Biochemist: The starting design is a nanobody against a winged helix family transcriptional regulator from Chloroflexota, possibly just one domain of it.

The target: MSSTLQRRGLDGAICRGKPVHMRPTEYRLLTYMALNRDRVLSHQELLDKVWGNDGGSLDSLKWHVSALRDKLEIDPKKPDIIVTFPRVGYRYIRS

The nanobody: QVKLEESGGGLVQAGRSLRLSCAASEHLSDGYVLGWFRQAPGKERESVAVIIVVIDSTSYADSVKGRFTISRDNAKKTLYLQMNSLKPEDTAVYYCAAVNPLRDSKWSWGQGTQVTVSS

In silico complex, binder last:
């Protein structure tokens, strides 16, 4: 049962009738940011909590934020759900 | 691991409605992704409806949009699937599923409940 879904992690987006892949780390990042929506989350905290000892980098974080914006924002170039705080981190705005 | 138990399946005429329930062993808190999946004979298991609880996001397979509604009652630790306008092609074993991405590496599944839609 779980072996097929286990290979691709937590991809629930198939339910929309079109395959939309969300990587396990993207799910972890989204879940963490949304659970902590009441504050700005520093780059360091996001790397520690989402990647832990798995070798995350600032570039990996930026890439994952970009990927989430592509899936969640009406206009990823003018994001209003996942907002950048320059040199600090990000905040998830929707309640 | 959360434990899940489906109920509400059965034999039903095409065009009619059925409501599935899934009892969970713990509250289905904001950290969960929840879903209903189904498997027809000879086919791969497919996702039907998914909730990403923390962002209140609900998604449906195209084949069920407008007919099926996923919902939850956190106080009762229960996930629901309301299935309206049932068709013979909806015949399958339906599975409840849950996972907390910050805690778990794979989905937890119920045992499944058979839904058979007769013409």
């Amino acid at each position: 049962m779980s072996s097929t879904l286990q290979r691709r992690g937590l991809d629930g987006a198939i339910c929309r009738g079109k395959p939309v892949h969300m990587r396990p780390t993207e799910y972890r990042l989204l879940t963490y940011m949304a659970l902590n929506r009441d504050r700005v989350l520093s780059h360091q905290e996001l790397l520690d909590k989402v990647w832990g000892n798995d070798g995350g980098s600032l570039d990996s974080l930026k890439w994952h934020v970009s990927a989430l914006r592509d899936k969640l924002e009406i206009d990823p170039k003018k994001p209003d759900i996942i907002v950048t705080f320059p040199r600090v981190g990000y905040r998830y705005i929707r309640s | 691991q959360v434990k899940l138990e489906e109920s509400g399946g059965g034999l039903v005429q095409a065009g009619r409605s059925l409501r599935l329930s899934c009892a969970a062993s713990e509250h289905l808190s904001d950290g969960y992704v929840l879903g209903w999946f189904r498997q027809a004979p000879g086919k791969e298991r497919e996702s039907v409806a998914v909730i990403i609880v923390v962002i209140d996001s609900t998604s449906y397979a195209d084949s069920v949009k407008g007919r099926f509604t996923i919902s939850r009652d956190n106080a009762k630790k229960t996930l629901y699937l309301q299935m309206n306008s049932l068709k013979p092609e909806d015949t399958a074993v339906y599975y409840c599923a849950a996972v907390n991405p910050l805690r778990d590496s794979k989905w937890s599944w119920g045992q499944g409940t058979q839904v058979t839609v007769s013409s």

How does it sit?

Structural biologist: All structures here are computed, and so is every call on whether binding rises, falls or holds. Numbering is sequential along each chain, with no antibody scheme. The binder's Val33 in CDR1 and Ile52 in CDR2 rest against target Tyr27. Also in CDR2, Val54 meets target Ala34, Leu35 and Arg37, and Ile55 meets Leu30 and Tyr92. In CDR3, Pro101 and Leu102 cover target Tyr27, Arg28, Thr31 and Tyr32, while Val99, Pro101 and Trp107 touch Leu10. This design is our first template, the one to beat.

Biochemist: What's the verdict on D30L/G31N/P101W?

Structural biologist: Unfavorable: much weaker predicted binding, and no reliable placement. Binder positions 30 and 31 only graze the target, but Pro101 lies against target Leu10, Tyr27 and Arg28, its backbone hydrogen-bonding to Arg28. Tryptophan may be too bulky there.

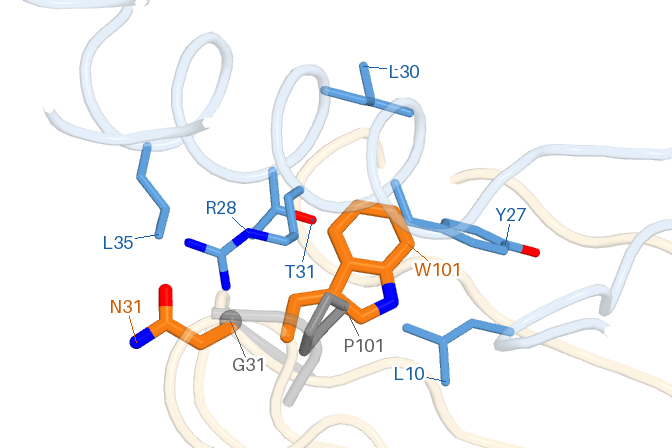
P101W and G31N overlaid on the template pose near target Tyr27, Arg28 and Thr31, with old side chains gray, new ones orange and target residues blue. Only one of the repeated predictions is pictured each time, with dashes for its possible hydrogen bonds; some don't hold up in repeat predictions, and the text doesn't count them.

Biochemist: Which way does binding move with V54M/S59Q/W107I?

Structural biologist: Sharply downward in the prediction, with no trustworthy pose. Methionine may crowd target Ala34 and Leu35, and isoleucine offers target Leu10 less surface than Trp107 does. Binder Ser59 only skims target Cys15.

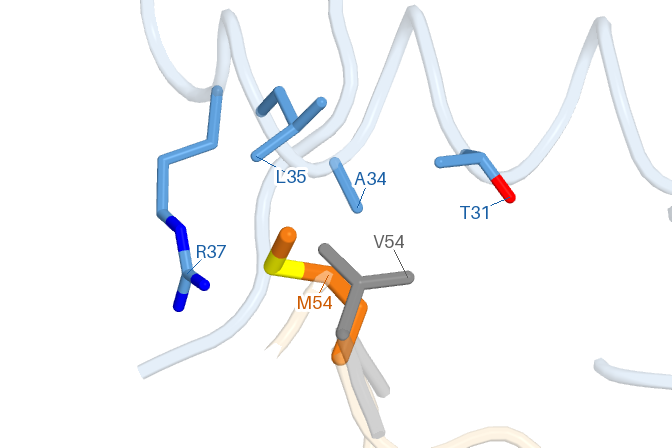
V54M beside target Ala34, Leu35 and Arg37.

Biochemist: Is P101N/L102N/K106S a downgrade from the template?

Structural biologist: Yes, a large predicted one, and the pose is uncertain. Binder Lys106 has no lasting contact, so I suspect the asparagines, which put polar amides where nonpolar side chains cover target Tyr27, Thr31 and Tyr32.

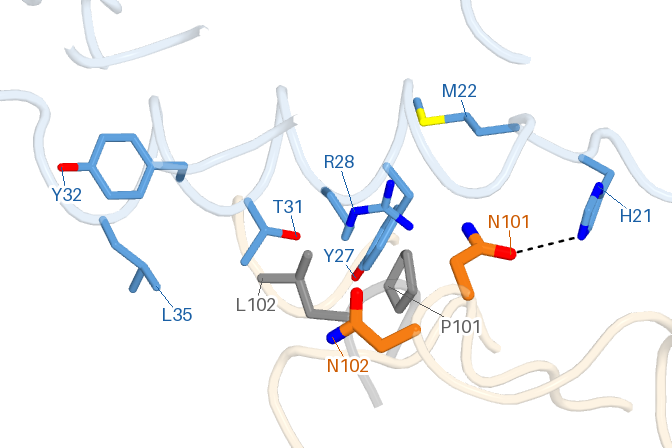
P101N and L102N near target Tyr27, Arg28, Thr31 and Tyr32.

Biochemist: What happens with D30Y/W107Y?

Structural biologist: Predicted binding decreases, and no dependable pose emerges. Binder Asp30 only brushes target Leu35, while Trp107 leans on target Leu10, which tyrosine's smaller ring may cover less well.

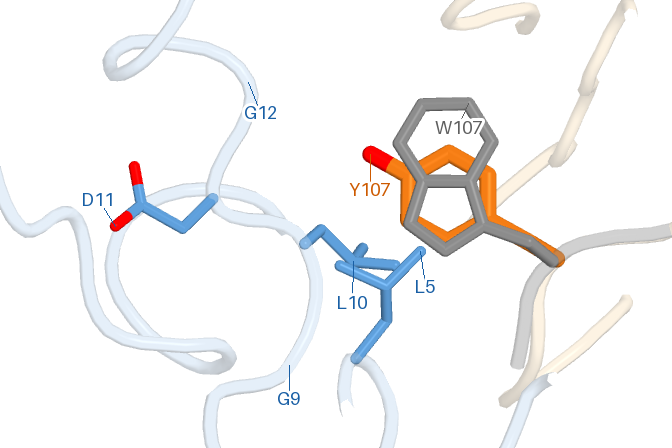
W107Y overlaid on the template pose near target Leu10.

Biochemist: How do you judge D30N/I55L?

Structural biologist: Very unfavorable as modelled, with the placement unresolved. Both replacements are conservative, but leucine branches differently from Ile55 and may fit poorly against target Leu30 and Tyr92. Losing Asp30's charge could also matter.

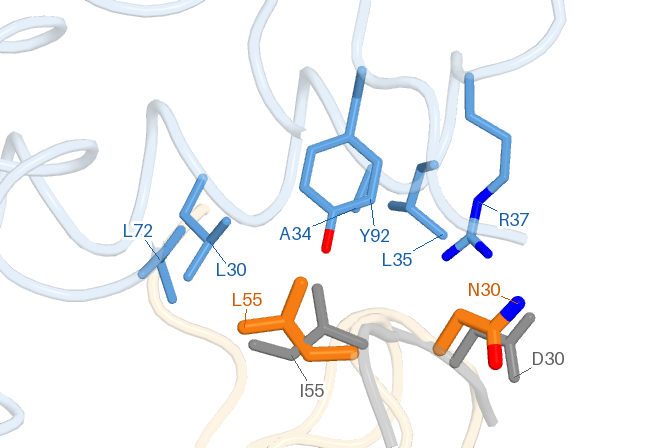
I55L and D30N overlaid on the template pose near target Leu30, Leu35 and Tyr92.

Biochemist: Up or down for I55Y/L102F?

Structural biologist: Far down, by prediction, without a credible pose. Aromatic rings replace aliphatic side chains facing target Leu30 and Tyr92, and Thr31 and Tyr32, respectively. Shape probably matters beyond hydrophobicity.

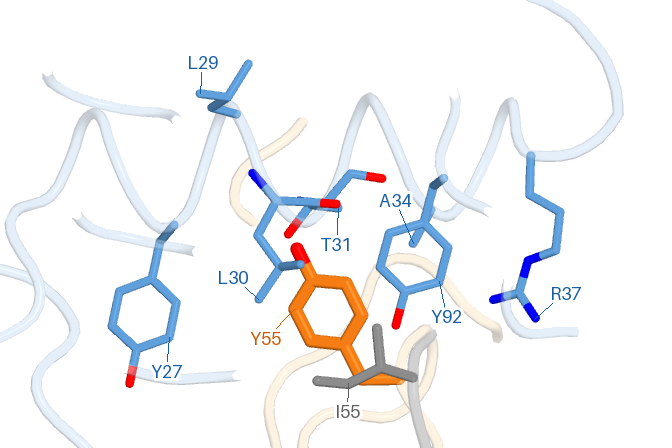
I55Y overlaid on the template pose near target Leu30 and Tyr92.

Biochemist: Does G31Q/I52E fall below the template?

Structural biologist: Yes, far below in predicted binding, with no firm placement. Glutamate puts a charge where Ile52 meets the ring of target Tyr27, probably a costly burial. Glutamine adds bulk near target Thr31.

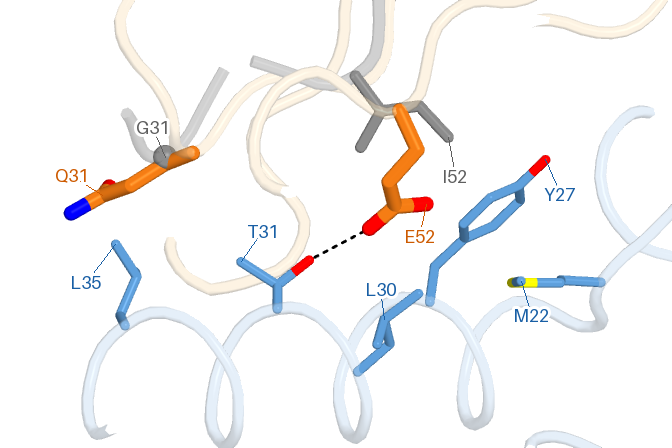
I52E and G31Q near target Tyr27, Leu30 and Thr31.

Biochemist: Suppose we introduce S59T/V99I?

Structural biologist: Predicted binding stays about level. The pose shifts: binder Thr59 meets target Ile14, where serine only skimmed Cys15, while position 99 loses target Leu10. Gain and loss may cancel. The template is still the starting design.

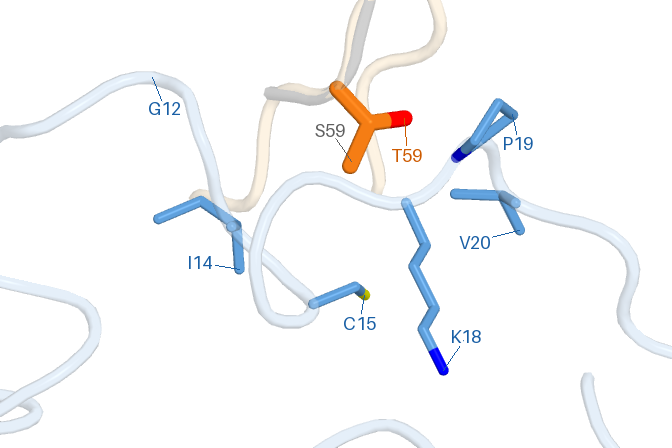
S59T near target Ile14 and Cys15, with the old binder overlaid on the new pose.

Biochemist: What's the call on V33F/P101W?

Structural biologist: Unfavorable: far weaker computed binding and an unreliable pose. Both original residues touch target Tyr27, and two large rings plausibly overfill that space.

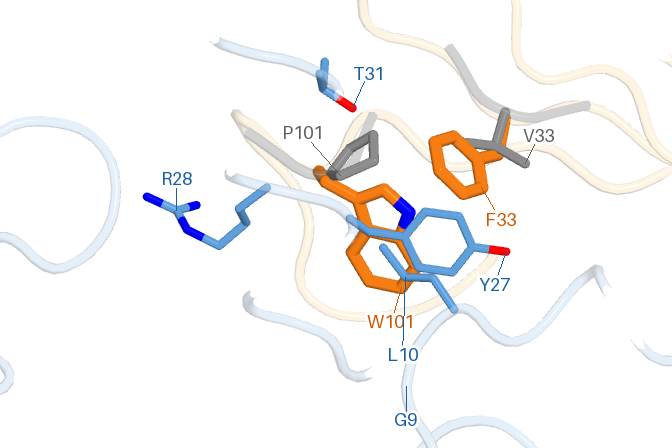
P101W and V33F overlaid on the template pose near target Tyr27 and Arg28.

Biochemist: Which direction for P101Y/L102I?

Structural biologist: Steeply downward in the model, with no settled placement. Tyrosine gives up proline's backbone constraint beside target Arg28, and isoleucine branches closer to the backbone than leucine. Either could distort CDR3.

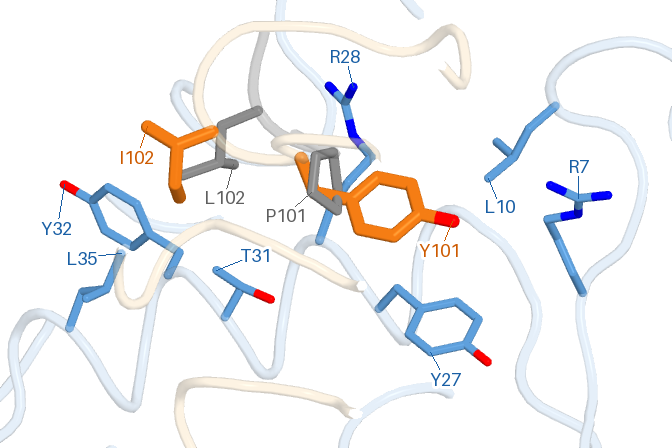
P101Y and L102I near target Tyr27, Arg28, Thr31 and Tyr32.

Biochemist: Is S57M/D104S a step down?

Structural biologist: No, a predicted upgrade, and the new template. Neither original residue has a lasting contact. In a shifted pose, binder Met57 reaches target Leu72, and Ile52 gains target Met22. Methionine's flexible, nonpolar chain may extend the hydrophobic interface. Ser104 makes no stable contact, though removing a charge could contribute.

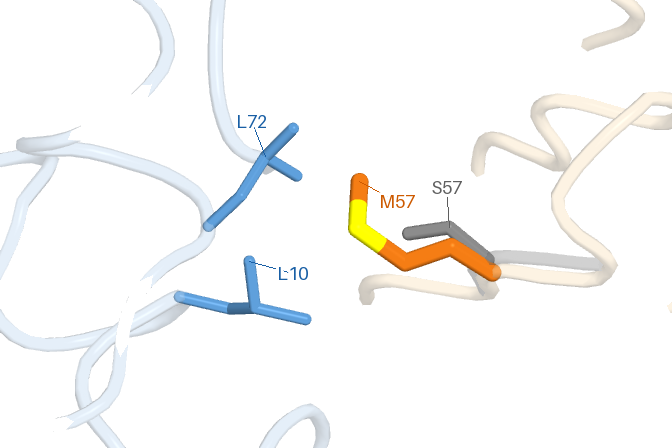
S57M near target Leu10 and Leu72, with the old binder overlaid on the new pose.

Biochemist: What does V33R/L102V/S105R do?

Structural biologist: Expected binding drops steeply, and the pose is doubtful. Arginines bring bulk and charge beside target Tyr27 and Pro24, while valine may fall short of target Thr31 and Tyr32, which binder Leu102 reaches.

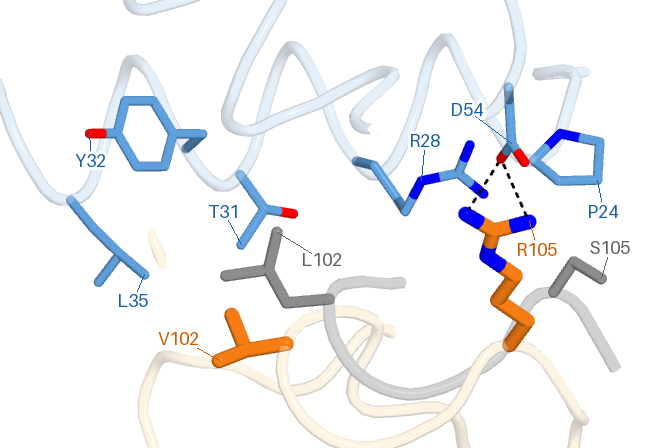
L102V and S105R near target Pro24, Arg28, Thr31 and Tyr32.

Biochemist: Your verdict on G31N/L102I?

Structural biologist: Unfavorable: much weaker predicted binding. Binder Ile102 keeps target Thr31 and Tyr32 but loses Arg28, including the backbone hydrogen bond, which may be the main cost. Asn31 only grazes target Thr31 and Leu35. The pose moves, and framework Ser47 leaves target Pro19.

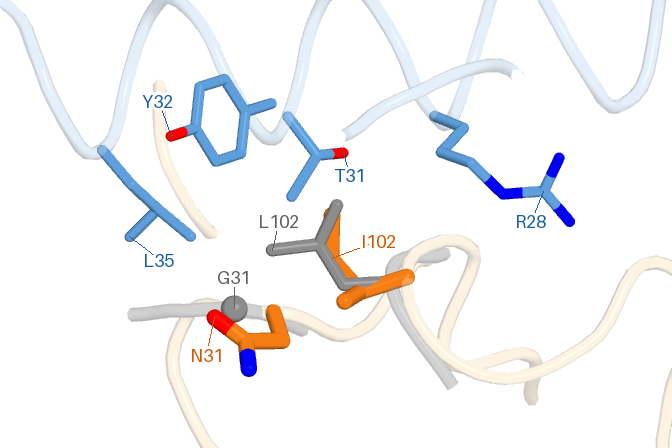
L102I and G31N near target Arg28, Thr31, Tyr32 and Leu35.

Biochemist: Which way for G31A?

Structural biologist: Upward: predicted binding improves, so this becomes the template. Glycine brushes target Thr31, and alanine brushes Leu35 as well. In the shifted pose, binder Leu102 stops packing against target Arg28 but keeps its hydrogen bond. These contacts hardly explain the gain; alanine may steady CDR1.

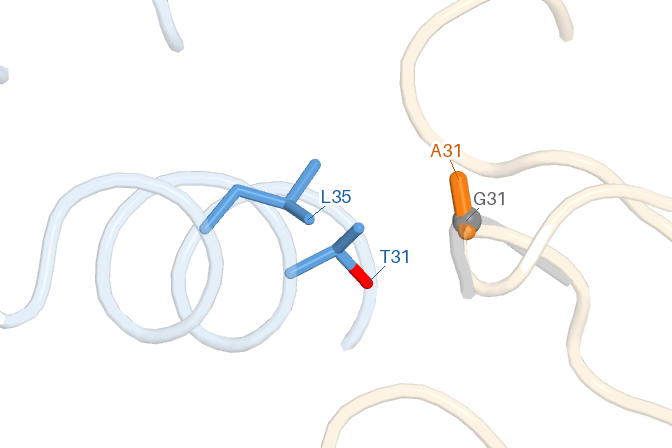
G31A beside target Thr31 and Leu35.

Biochemist: Should V33H/S59L count as a downgrade?

Structural biologist: Yes, a large one in the prediction. Binder His33 retains target Tyr27. But Ser59 now hydrogen-bonds to the backbone of target Val20 and touches Pro19, and leucine, lacking a hydroxyl, keeps only nonpolar contact with Val20. As the pose shifts, binder Pro101 gains target Thr31, but Ser47 loses target Pro19, Met57 loses Val20, and Asp62 loses its backbone bond with Gly17. The grip on that target loop seems to loosen.

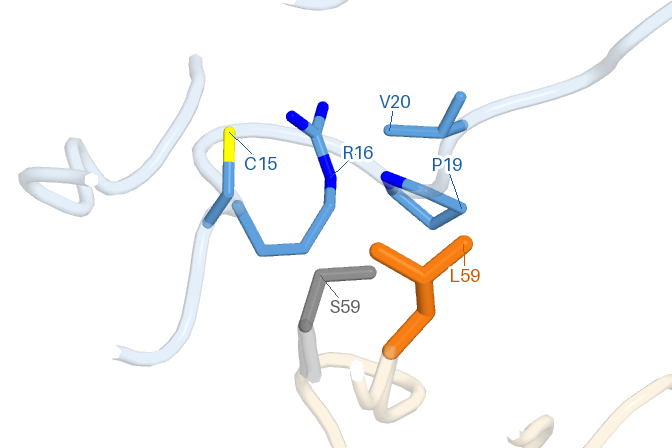
S59L beside target Pro19 and Val20.

Biochemist: And if we introduce P101E/L102N?

Structural biologist: Modelled binding falls a long way, with no convincing pose. Glutamate might seem a partner for target Arg28, but both original residues already bond to it through their backbones, and polar side chains probably sacrifice packing against target Tyr27 and Tyr32.

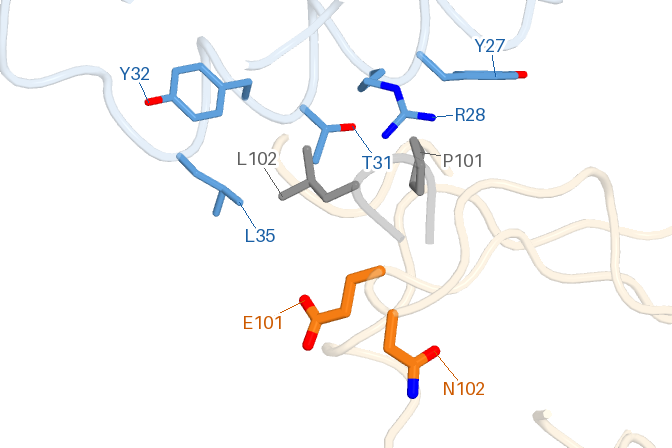
P101E and L102N overlaid on the template pose near target Tyr27, Arg28 and Tyr32.

Biochemist: How does A31Q/I52V fare?

Structural biologist: Unfavorably: predicted binding is far weaker. Binder Gln31 presses on target Leu35, but Val52 keeps only target Tyr27, losing Met22 and Leu30. The pose shifts, and binder Asp62 loses its bond with target Gly17. Valine looks too short, though glutamine may share the blame.

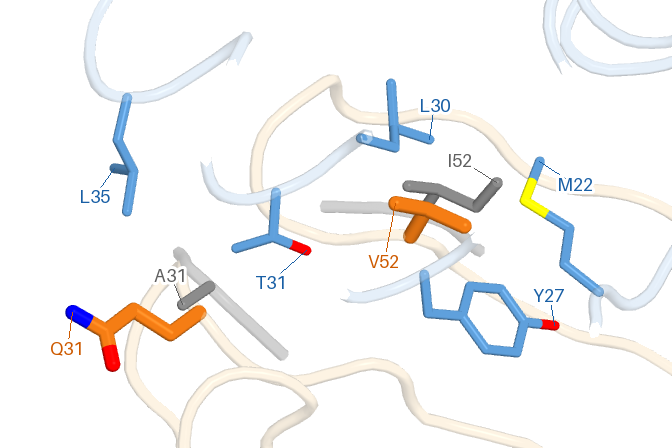
I52V and A31Q near target Met22, Tyr27, Leu30 and Leu35.

Biochemist: What direction does I55F/D56I take?

Structural biologist: Strongly downward as computed, and the placement is unclear. Phenylalanine may crowd target Leu30 and Tyr92. Binder Asp56 hydrogen-bonds to the backbone of target Ser2 and Ser3, and isoleucine's side chain cannot form such bonds.

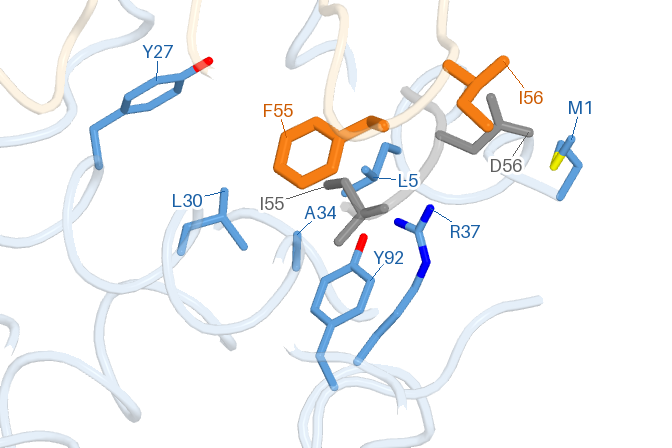
I55F and D56I near target Met1, Leu30 and Tyr92.

Biochemist: Is V54A/D56Q/T58K a downgrade?

Structural biologist: No, a predicted upgrade, and it becomes the template. Binder Ala54 trades target Ala34 for Thr31, keeping Leu35 and the backbone bond to Arg37. Gln56 and Lys58 hold no lasting contacts, so the links to target Ser2 and Ser3 appear dispensable. A smaller residue at 54 may seat CDR2 better, but no replacement is isolated.

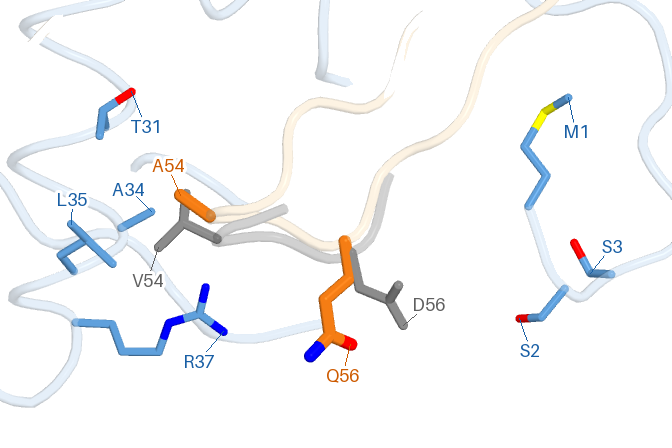
V54A and D56Q near target Ser2, Thr31, Leu35 and Arg37.

Biochemist: Which design comes out best?

Structural biologist: That last one, carrying G31A/V54A/D56Q/S57M/T58K/D104S. Its predicted binding is far better than the starting design's, and its interface is confidently modelled.

Its sequence: QVKLEESGGGLVQAGRSLRLSCAASEHLSDAYVLGWFRQAPGKERESVAVIIVAIQMKSYADSVKGRFTISRDNAKKTLYLQMNSLKPEDTAVYYCAAVNPLRSSKWSWGQGTQVTVSS

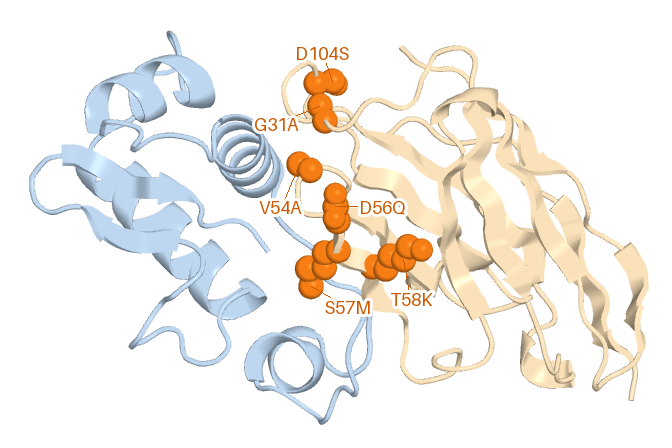
The final complex, with the target pale blue, the binder pale orange and side chains that differ from the start as orange spheres.

Biochemist: So what does this target want from a binder?

Structural biologist: The predictions favor closely fitting nonpolar side chains along the target helix around Tyr27. Binder Val33, Ile52, Pro101 and Trp107 surround that tyrosine, Ile55 meets target Leu30 and Tyr92, and Leu102 covers target Thr31 and Tyr32. Backbone hydrogen bonds tie binder positions 101 and 102 to target Arg28, and 54 to Arg37.

They also favor a hold on the neighboring target loop: binder Ser47 and Val50 against Pro19, Asp62 bonded to Gly17, Ser59's hydroxyl on the Val20 backbone, and Met57 spanning Val20 and Leu72. Small alanines suit binder positions 31 and 54.

They disfavor added bulk or charge at binder positions 33, 52, 55, 101 and 102, and even conservative swaps at 52, 55 and 102. Those warnings come from combined replacements, so the blame on any single position remains an inference.